Reshaping a nanobody interface, swap by swap

The target is an alpha/beta hydrolase family protein from Spirosoma, possibly just one domain of it. All structures and outcomes here come from a structural model, so they are plausible predictions that no experiment has checked.

Target sequence: MNKAILCLLLLSVSLKTIGQDVIDNQYSVFRILTGQDTTTFIVVGNQDELKKRKPLLIFRQGSMPIPLFGRYQRGTAAIIFPFKVKDYLNQYHIVAIAKPGVALMADSATMARTVETRDPRFSSQKYLDHNYLDFYVNQTNQVINYLVKQPFVDKAKVAICGGSEGYPIAIKVAATNRKVTHLIGFSGLLEGRWQAQLRETRERANLGEYT

Starting nanobody: EVQLVESGGGLVQPGGSLRLSCAASGRTSSLKNYAWFRQAPGQEREFVAGINVVTEIELYADSVRGRFTNSRDNSKNTLYLQMNSLRAEDTAVYYCAASRSPYTYPLVVPSKYDYWGQGTLVTVSS

Co-folded model of the target and the binder:
Amino acid sequence: MNKAILCLLLLSVSLKTIGQDVIDNQYSVFRILTGQDTTTFIVVGNQDELKKRKPLLIFRQGSMPIPLFGRYQRGTAAIIFPFKVKDYLNQYHIVAIAKPGVALMADSATMARTVETRDPRFSSQKYLDHNYLDFYVNQTNQVINYLVKQPFVDKAKVAICGGSEGYPIAIKVAATNRKVTHLIGFSGLLEGRWQAQLRETRERANLGEYT
Amino acid sequence: EVQLVESGGGLVQPGGSLRLSCAASGRTSSLKNYAWFRQAPGQEREFVAGINVVTEIELYADSVRGRFTNSRDNSKNTLYLQMNSLRAEDTAVYYCAASRSPYTYPLVVPSKYDYWGQGTLVTVSS
């Protein structure tokens, strides 16, 4: 009895979101358990947007340890997206996933130092230990698997895109996670053309290169 | 080929205002990041202000926040820097720079710019 109750409580705790914050009433920040690690990700939009059931658009950034947010004159902006998020916000919940060991926010001087040096002495050991393809693929899969269970997500459309070195992550996620319905090529996203189709029996889903 | 030409530098008293211009010519349609940098004698080049035209995000250095405003006139391919409440420490050569990166985070990084103007001197007398 007591062991069974403890097991159920431990399973319940391990499945829960361990934190959720709001930044500037413009971004929701989620923290979830992913194995022995915590994964932080954001959903763009104010709290009213999270009351709307919308498809997902997940963006994976390149290899650099870049914060999700930058600080500027009128507050905080998600600097990680290579597109204008307002153009897609009415249609999608737009998601970015933080890298382990990378601060969520930085000022301009910190960003310049991070991008310019490439010196491992200025990167956290946690980032360095996790900076490889299959870690990010697994991380992304766990975020997708969490989000598709949320009432604000229309799981009939789960789109993934990646910029630069993030594109291989997006490809492998699309190929190995059946919850993903669209793979969007980088040029299609930049030009506002972002439709992709997956072949259900093949692991090739690079429709964005042919649009 | 892209060319950037700055203008509008000069002498100004502390507390005064100045407007810098950067005219871009050539194959400019692929340029996504535009920024102003400055360099005082004996110092490293530092980021002042910038804009990413894809995301429409603007960034400012803490030292100029609230005093300088970046703007762009697409019809003239011209970037402007309105500098108000000028201080002696704003004395520097100001450079315009541009790059093709669609990302905002390289906006503050000098090594991520392919095209540079020759600079315009701003002197704030103390």

Residues are numbered sequentially along each chain, without an antibody numbering scheme. The nanobody's CDR3 covers a largely nonpolar surface: P102, Y103, T104 and Y105 meet target F186, P82, I79 and I66, respectively. Binder V108, V109 and S111 lie along the target helix bearing M111, A112, V115 and E116. In CDR2, T55 rests on target P82 and F83, and E56 forms a salt bridge with target K84. Several framework residues gather at target Q73.

Each variant is compared with the parent, meaning the best design so far.

1. Y103F removes the hydroxyl from a CDR3 tyrosine that lies against target P82 and G163. Predicted binding is essentially unchanged, and the parent stays. The phenylalanine keeps P82 and trades G163 for target F186, which suggests that the hydroxyl adds little here.

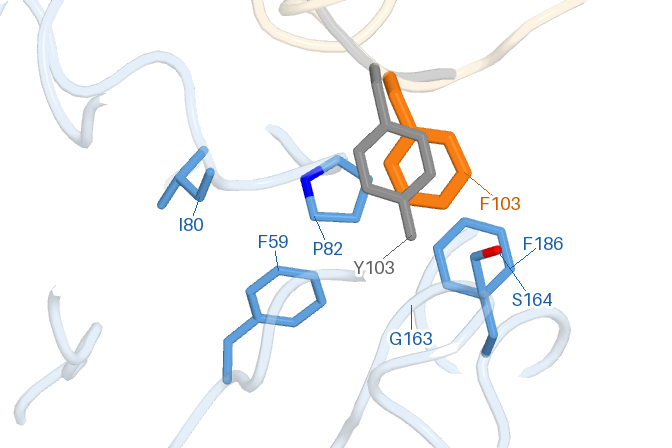
Y103F with target P82, G163 and F186, showing the old side chain in gray, the new one in orange and the target's residues in blue. In every panel, a dashed line is a polar contact in that particular model; some don't hold up in repeat predictions, and the text doesn't count them.

2. I57F puts an aromatic ring in place of a CDR2 isoleucine that contacts target A77. The swap is computed to be favorable and is carried forward. F57 keeps A77 and also reaches target Y72 and R74, so broader packing may explain the gain. Binder D62 also loses its proximity to the like-charged target D107.

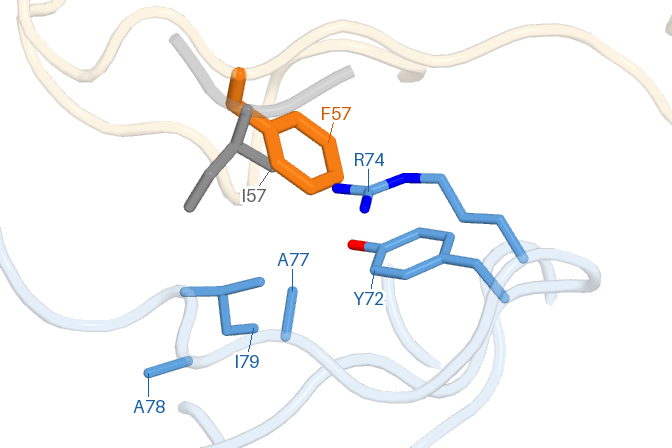
I57F with target Y72, R74 and A77.

3. V108Y enlarges a CDR3 valine that, in this parent, only grazes target S108 and A112. The variant underperforms badly in silico and is dropped. The model cannot place it with confidence, leaving no contacts to interpret. The ring may be hard to accommodate as this parent sits.

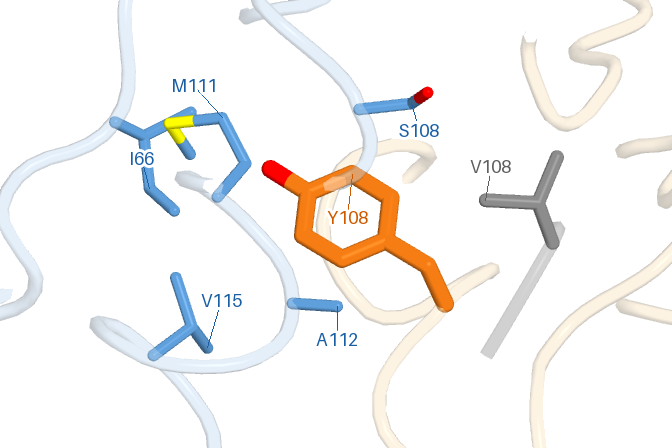
V108Y with target S108, M111 and A112.

4. L59N, P102Y, V108L and S111N arrive together. CDR2's L59 lies against target Y72, while in CDR3, P102 contacts target P82, V108 brushes target S108 and A112, and S111 hydrogen-bonds to target E116. This is a much poorer predicted binder, so the parent stays. No reliable pose emerges, and the loss cannot be assigned to any one swap.

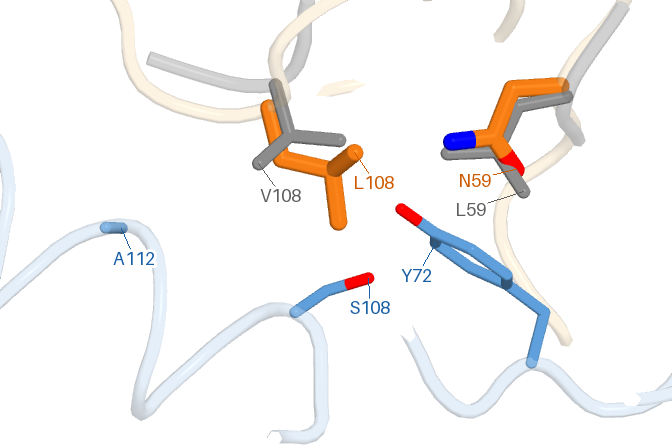
V108L and L59N with target Y72, S108 and A112, the variant laid onto the earlier design's pose.

5. T55I, V108T and K112W change a CDR2 threonine on target F83, the CDR3 valine near target S108 and A112, and a CDR3 lysine on target V115. The set is computed to be strongly unfavorable and is discarded. Again the variant's position is uncertain, so contacts offer no explanation.

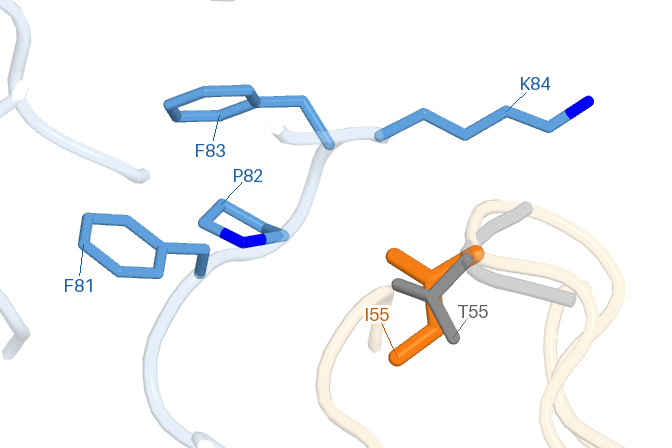
T55I with target P82, F83 and K84.

6. F57G, Y103R and S111D replace the ring on target Y72, R74 and A77, the ring on target P82, and the serine bonded to target E116. The variant underperforms in silico and is not kept. The pose shifts, G57 and D111 have no lasting target contact, and R103 sits near target R118. Lost packing and repulsion between the arginines could both contribute, and an aspartate is an unlikely partner for the acidic E116.

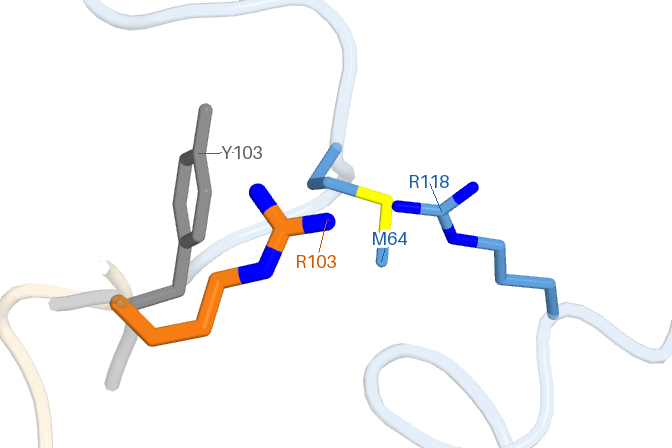
Y103R with target M64 and R118, the old binder laid onto the new pose.

7. F57W, L59W and Y103L enlarge two CDR2 residues that share target Y72 and remove the CDR3 ring on target P82. The result is a far poorer predicted binder, and the parent is retained. The model settles on no dependable pose. Two nearby tryptophans might crowd each other, but that is conjecture.

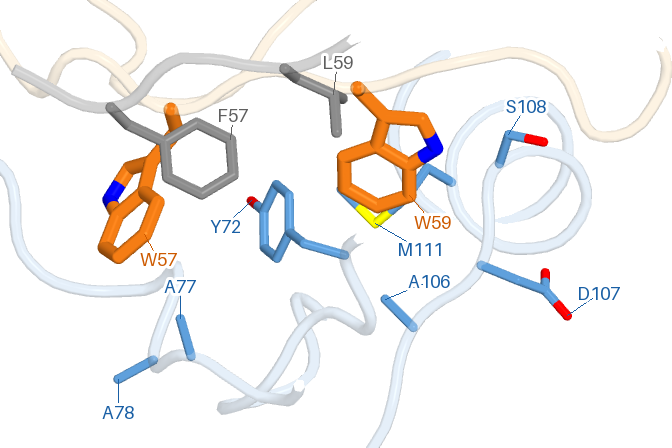
F57W and L59W with target Y72, A77 and A78.

8. F57V, Y103F and V108Y alter the residue spanning target Y72, R74 and A77, the tyrosine on target P82, and the valine skimming target S108 and A112. This combination outperforms the parent in silico, and all three swaps are carried forward. The pose shifts: V57 only brushes target A77 and A78, F103 holds P82, and Y108 packs against target A106, S108 and M111. Binder E58 now meets target Y72, while L59 moves to target G70. V108Y fared badly alone in variant 3, so its effect evidently depends on context. Perhaps shrinking residue 57 permits a pose with room for the tyrosine.

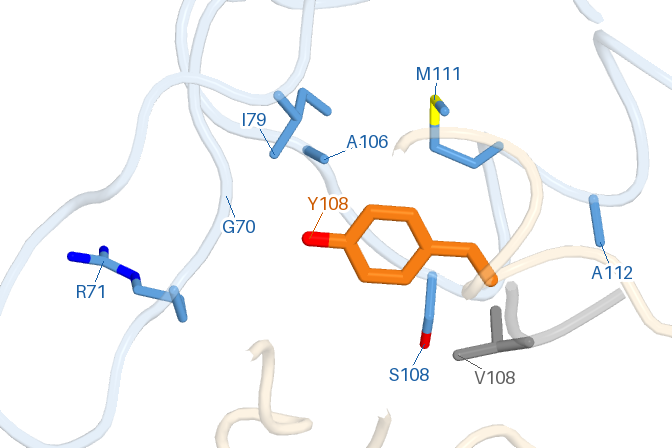
V108Y with target A106, S108 and M111.

9. E58R reverses the charge of the CDR2 residue now resting on target Y72. The swap is computed to be unfavorable and is left behind. R58 makes only glancing contact with target R71 and Y72, and binder G66 loses its backbone hydrogen bond to target Q73. Looser packing and a positive charge near R71 are plausible causes.

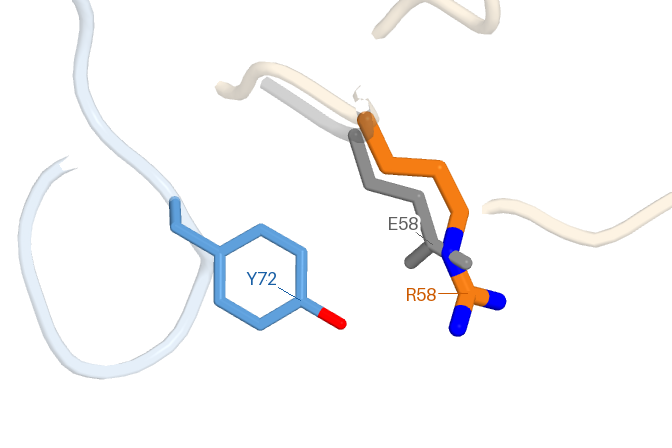
E58R with target Y72.

10. V53L in CDR2 and P106I in CDR3 change residues that have no consistent contact with the target. The pair gives a better predicted binder, which becomes the parent. Neither new side chain makes steady contact either, so the interface does not explain the gain. An effect on loop shape is possible, since proline restricts the backbone.

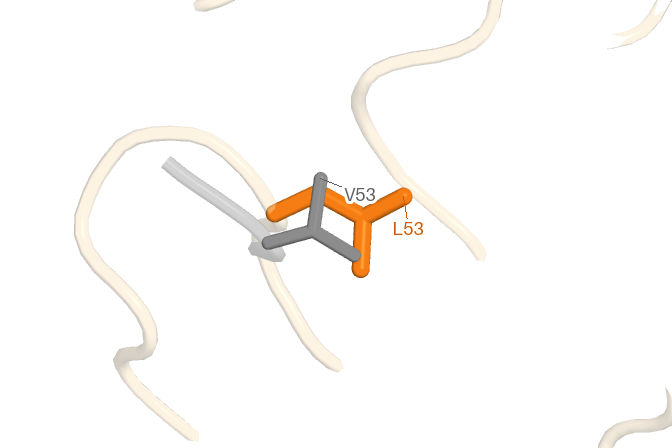
V53L, with no target residue close enough to be drawn.

11. E58W, T104W, S111K and K112Y replace the glutamate on target Y72, the threonine on target I79, the serine hydrogen-bonded to target E116, and a lysine that just reaches target V115. The set is computed to be highly unfavorable, and the parent stands. W104 spreads over target I66, I79, I80 and M111 and hydrogen-bonds to the I79 backbone. However, K111 loses E116, W58 scarcely meets Y72, and Y112 only grazes target R118. Binder Y105 also leaves target I66. New contacts at one position apparently fail to offset losses elsewhere.

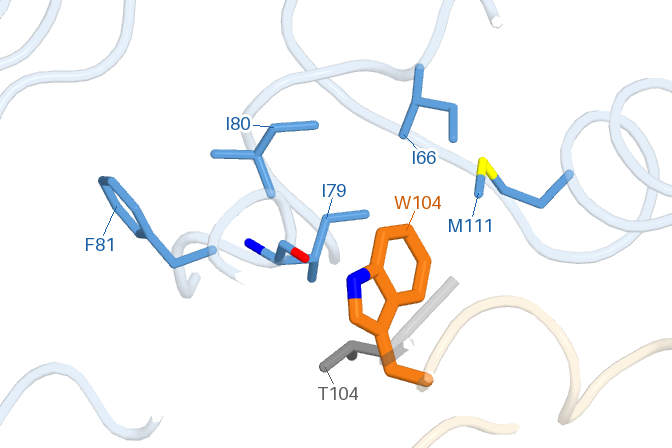
T104W with target I66, I79, I80 and M111.

12. P102I, S111R, Y113M and D114N all fall in CDR3. Of the old residues, only S111 steadily engages the target in this parent, through packing and hydrogen bonds at E116. The variant outperforms the parent in silico and replaces it. I102 packs against target P82 and F186, while R111 keeps the packing and backbone hydrogen bond at E116, without forming a salt bridge. M113 and N114 make no regular contact. The added nonpolar packing is a reasonable explanation, though no swap is tested alone.

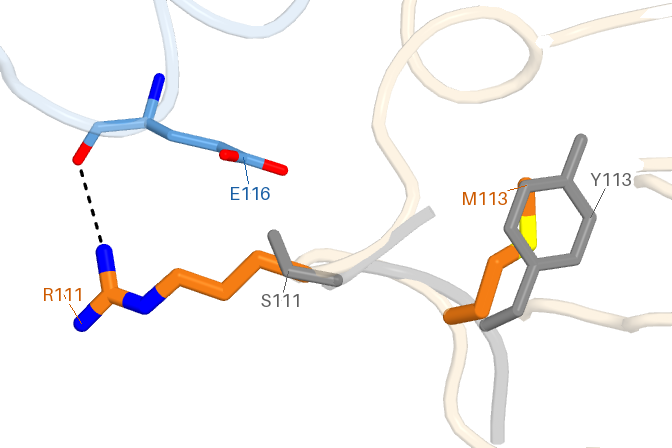
S111R and Y113M with target E116.

13. T55K, E58L, F103L and Y105Q change the residues lying, respectively, on target P82 and F83, on Y72, on P82, and across I66, M111 and V115. This variant is a much poorer predicted binder and is set aside. K55 keeps F83 and hydrogen-bonds to the backbone of target A78 and F81, but both leucines make only slight contact, and Q105 retains just I66. Binder I102 also loses target P82. Giving up two aromatic rings probably leaves the nonpolar surface poorly covered.

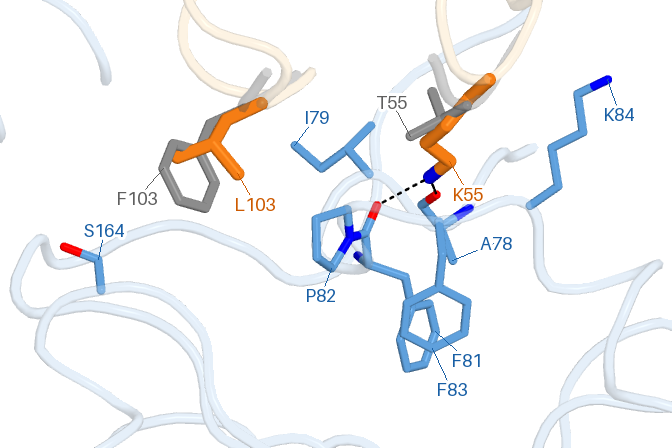
T55K and F103L with target A78, F81, P82 and F83.

14. L59S and Y108H replace a leucine on target G70 and I79 and the tyrosine on target A106, S108 and M111. In silico, the variant underperforms by a wide margin, so the parent remains. S59 merely brushes target R71. H108 keeps S108 and M111 and adds a hydrogen bond to S108, but loses A106. The smaller, more polar pair likely gives up more packing than that bond repays.

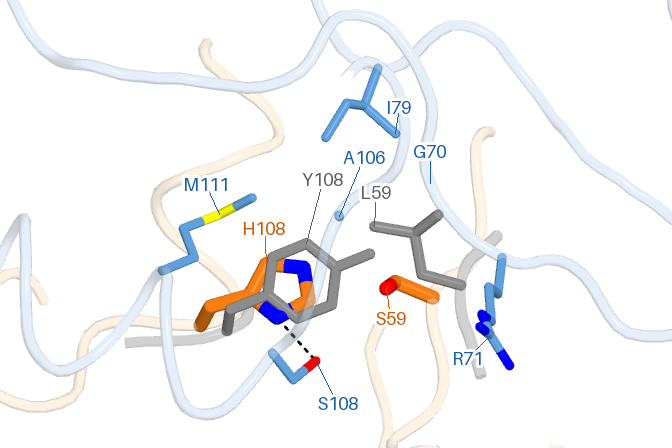
Y108H and L59S with target G70, R71, I79, A106, S108 and M111.

15. I102P, F103Y, Y108V and R111S restore four starting residues in CDR3. The outgoing side chains contact, in order, target P82 and F186; P82; A106, S108 and M111; and E116. The reversal is computed to be strongly unfavorable and is not kept. P102 loses F186, and V108 trades A106 for target A112. Y103 and S111 add hydrogen bonds to target S164 and E116, but the framework loses contacts with target Y72 and Q73. The parent's four residues seem to suit its pose as a group.

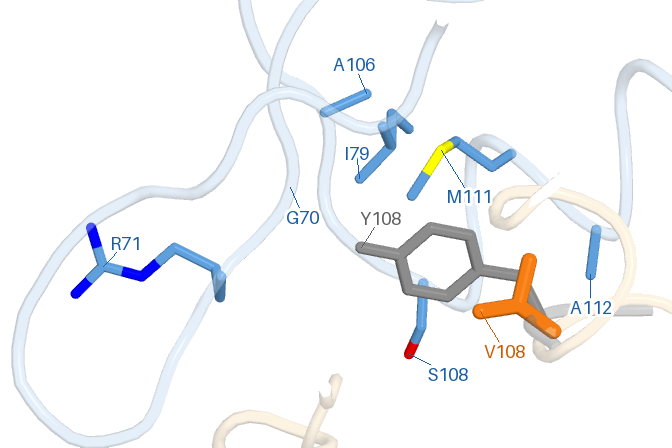
Y108V with target A106, S108, M111 and A112.

The best design overall is variant 12, a far better predicted binder than the start, with a confidently modelled interface. Relative to the start, it carries V53L, I57V, P102I, Y103F, P106I, V108Y, S111R, Y113M and D114N.

Final nanobody: EVQLVESGGGLVQPGGSLRLSCAASGRTSSLKNYAWFRQAPGQEREFVAGINLVTEVELYADSVRGRFTNSRDNSKNTLYLQMNSLRAEDTAVYYCAASRSIFTYILYVPRKMNYWGQGTLVTVSS

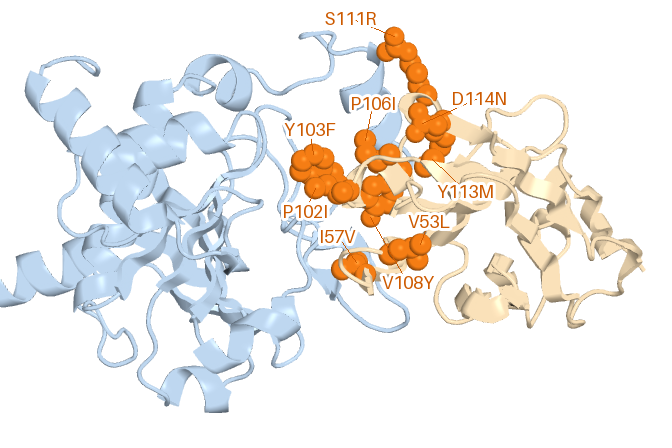
The whole final complex, with the target in pale blue, the binder in pale orange and the side chains that differ from the start as orange spheres.

Against this target, the predictions favor broad nonpolar coverage by CDR3: isoleucine at 102 and an aromatic ring at 103 around target P82, T104 on target I79, and Y105 across target I66, M111 and V115. Tyrosine at 108 suits target A106, S108 and M111, but only in the pose reached alongside V57 and F103. Binder V109 and an arginine or serine at 111 hold the helix at target E116.

In CDR2, the favored arrangement has T55 on target P82 and F83, E56 paired with target K84, E58 on target Y72, and a leucine at 59 on target G70 and I79. The framework contributes too: D62 forms a salt bridge with target R71, and Y60, R65, G66, F68 and T69 hydrogen-bond to target Q73.

The predictions argue against arginine at 58 and against trading packing for extra hydrogen bonds. They also discourage losing the rings at 103 and 105 or making 59 small and polar, although those swaps appear only in combinations.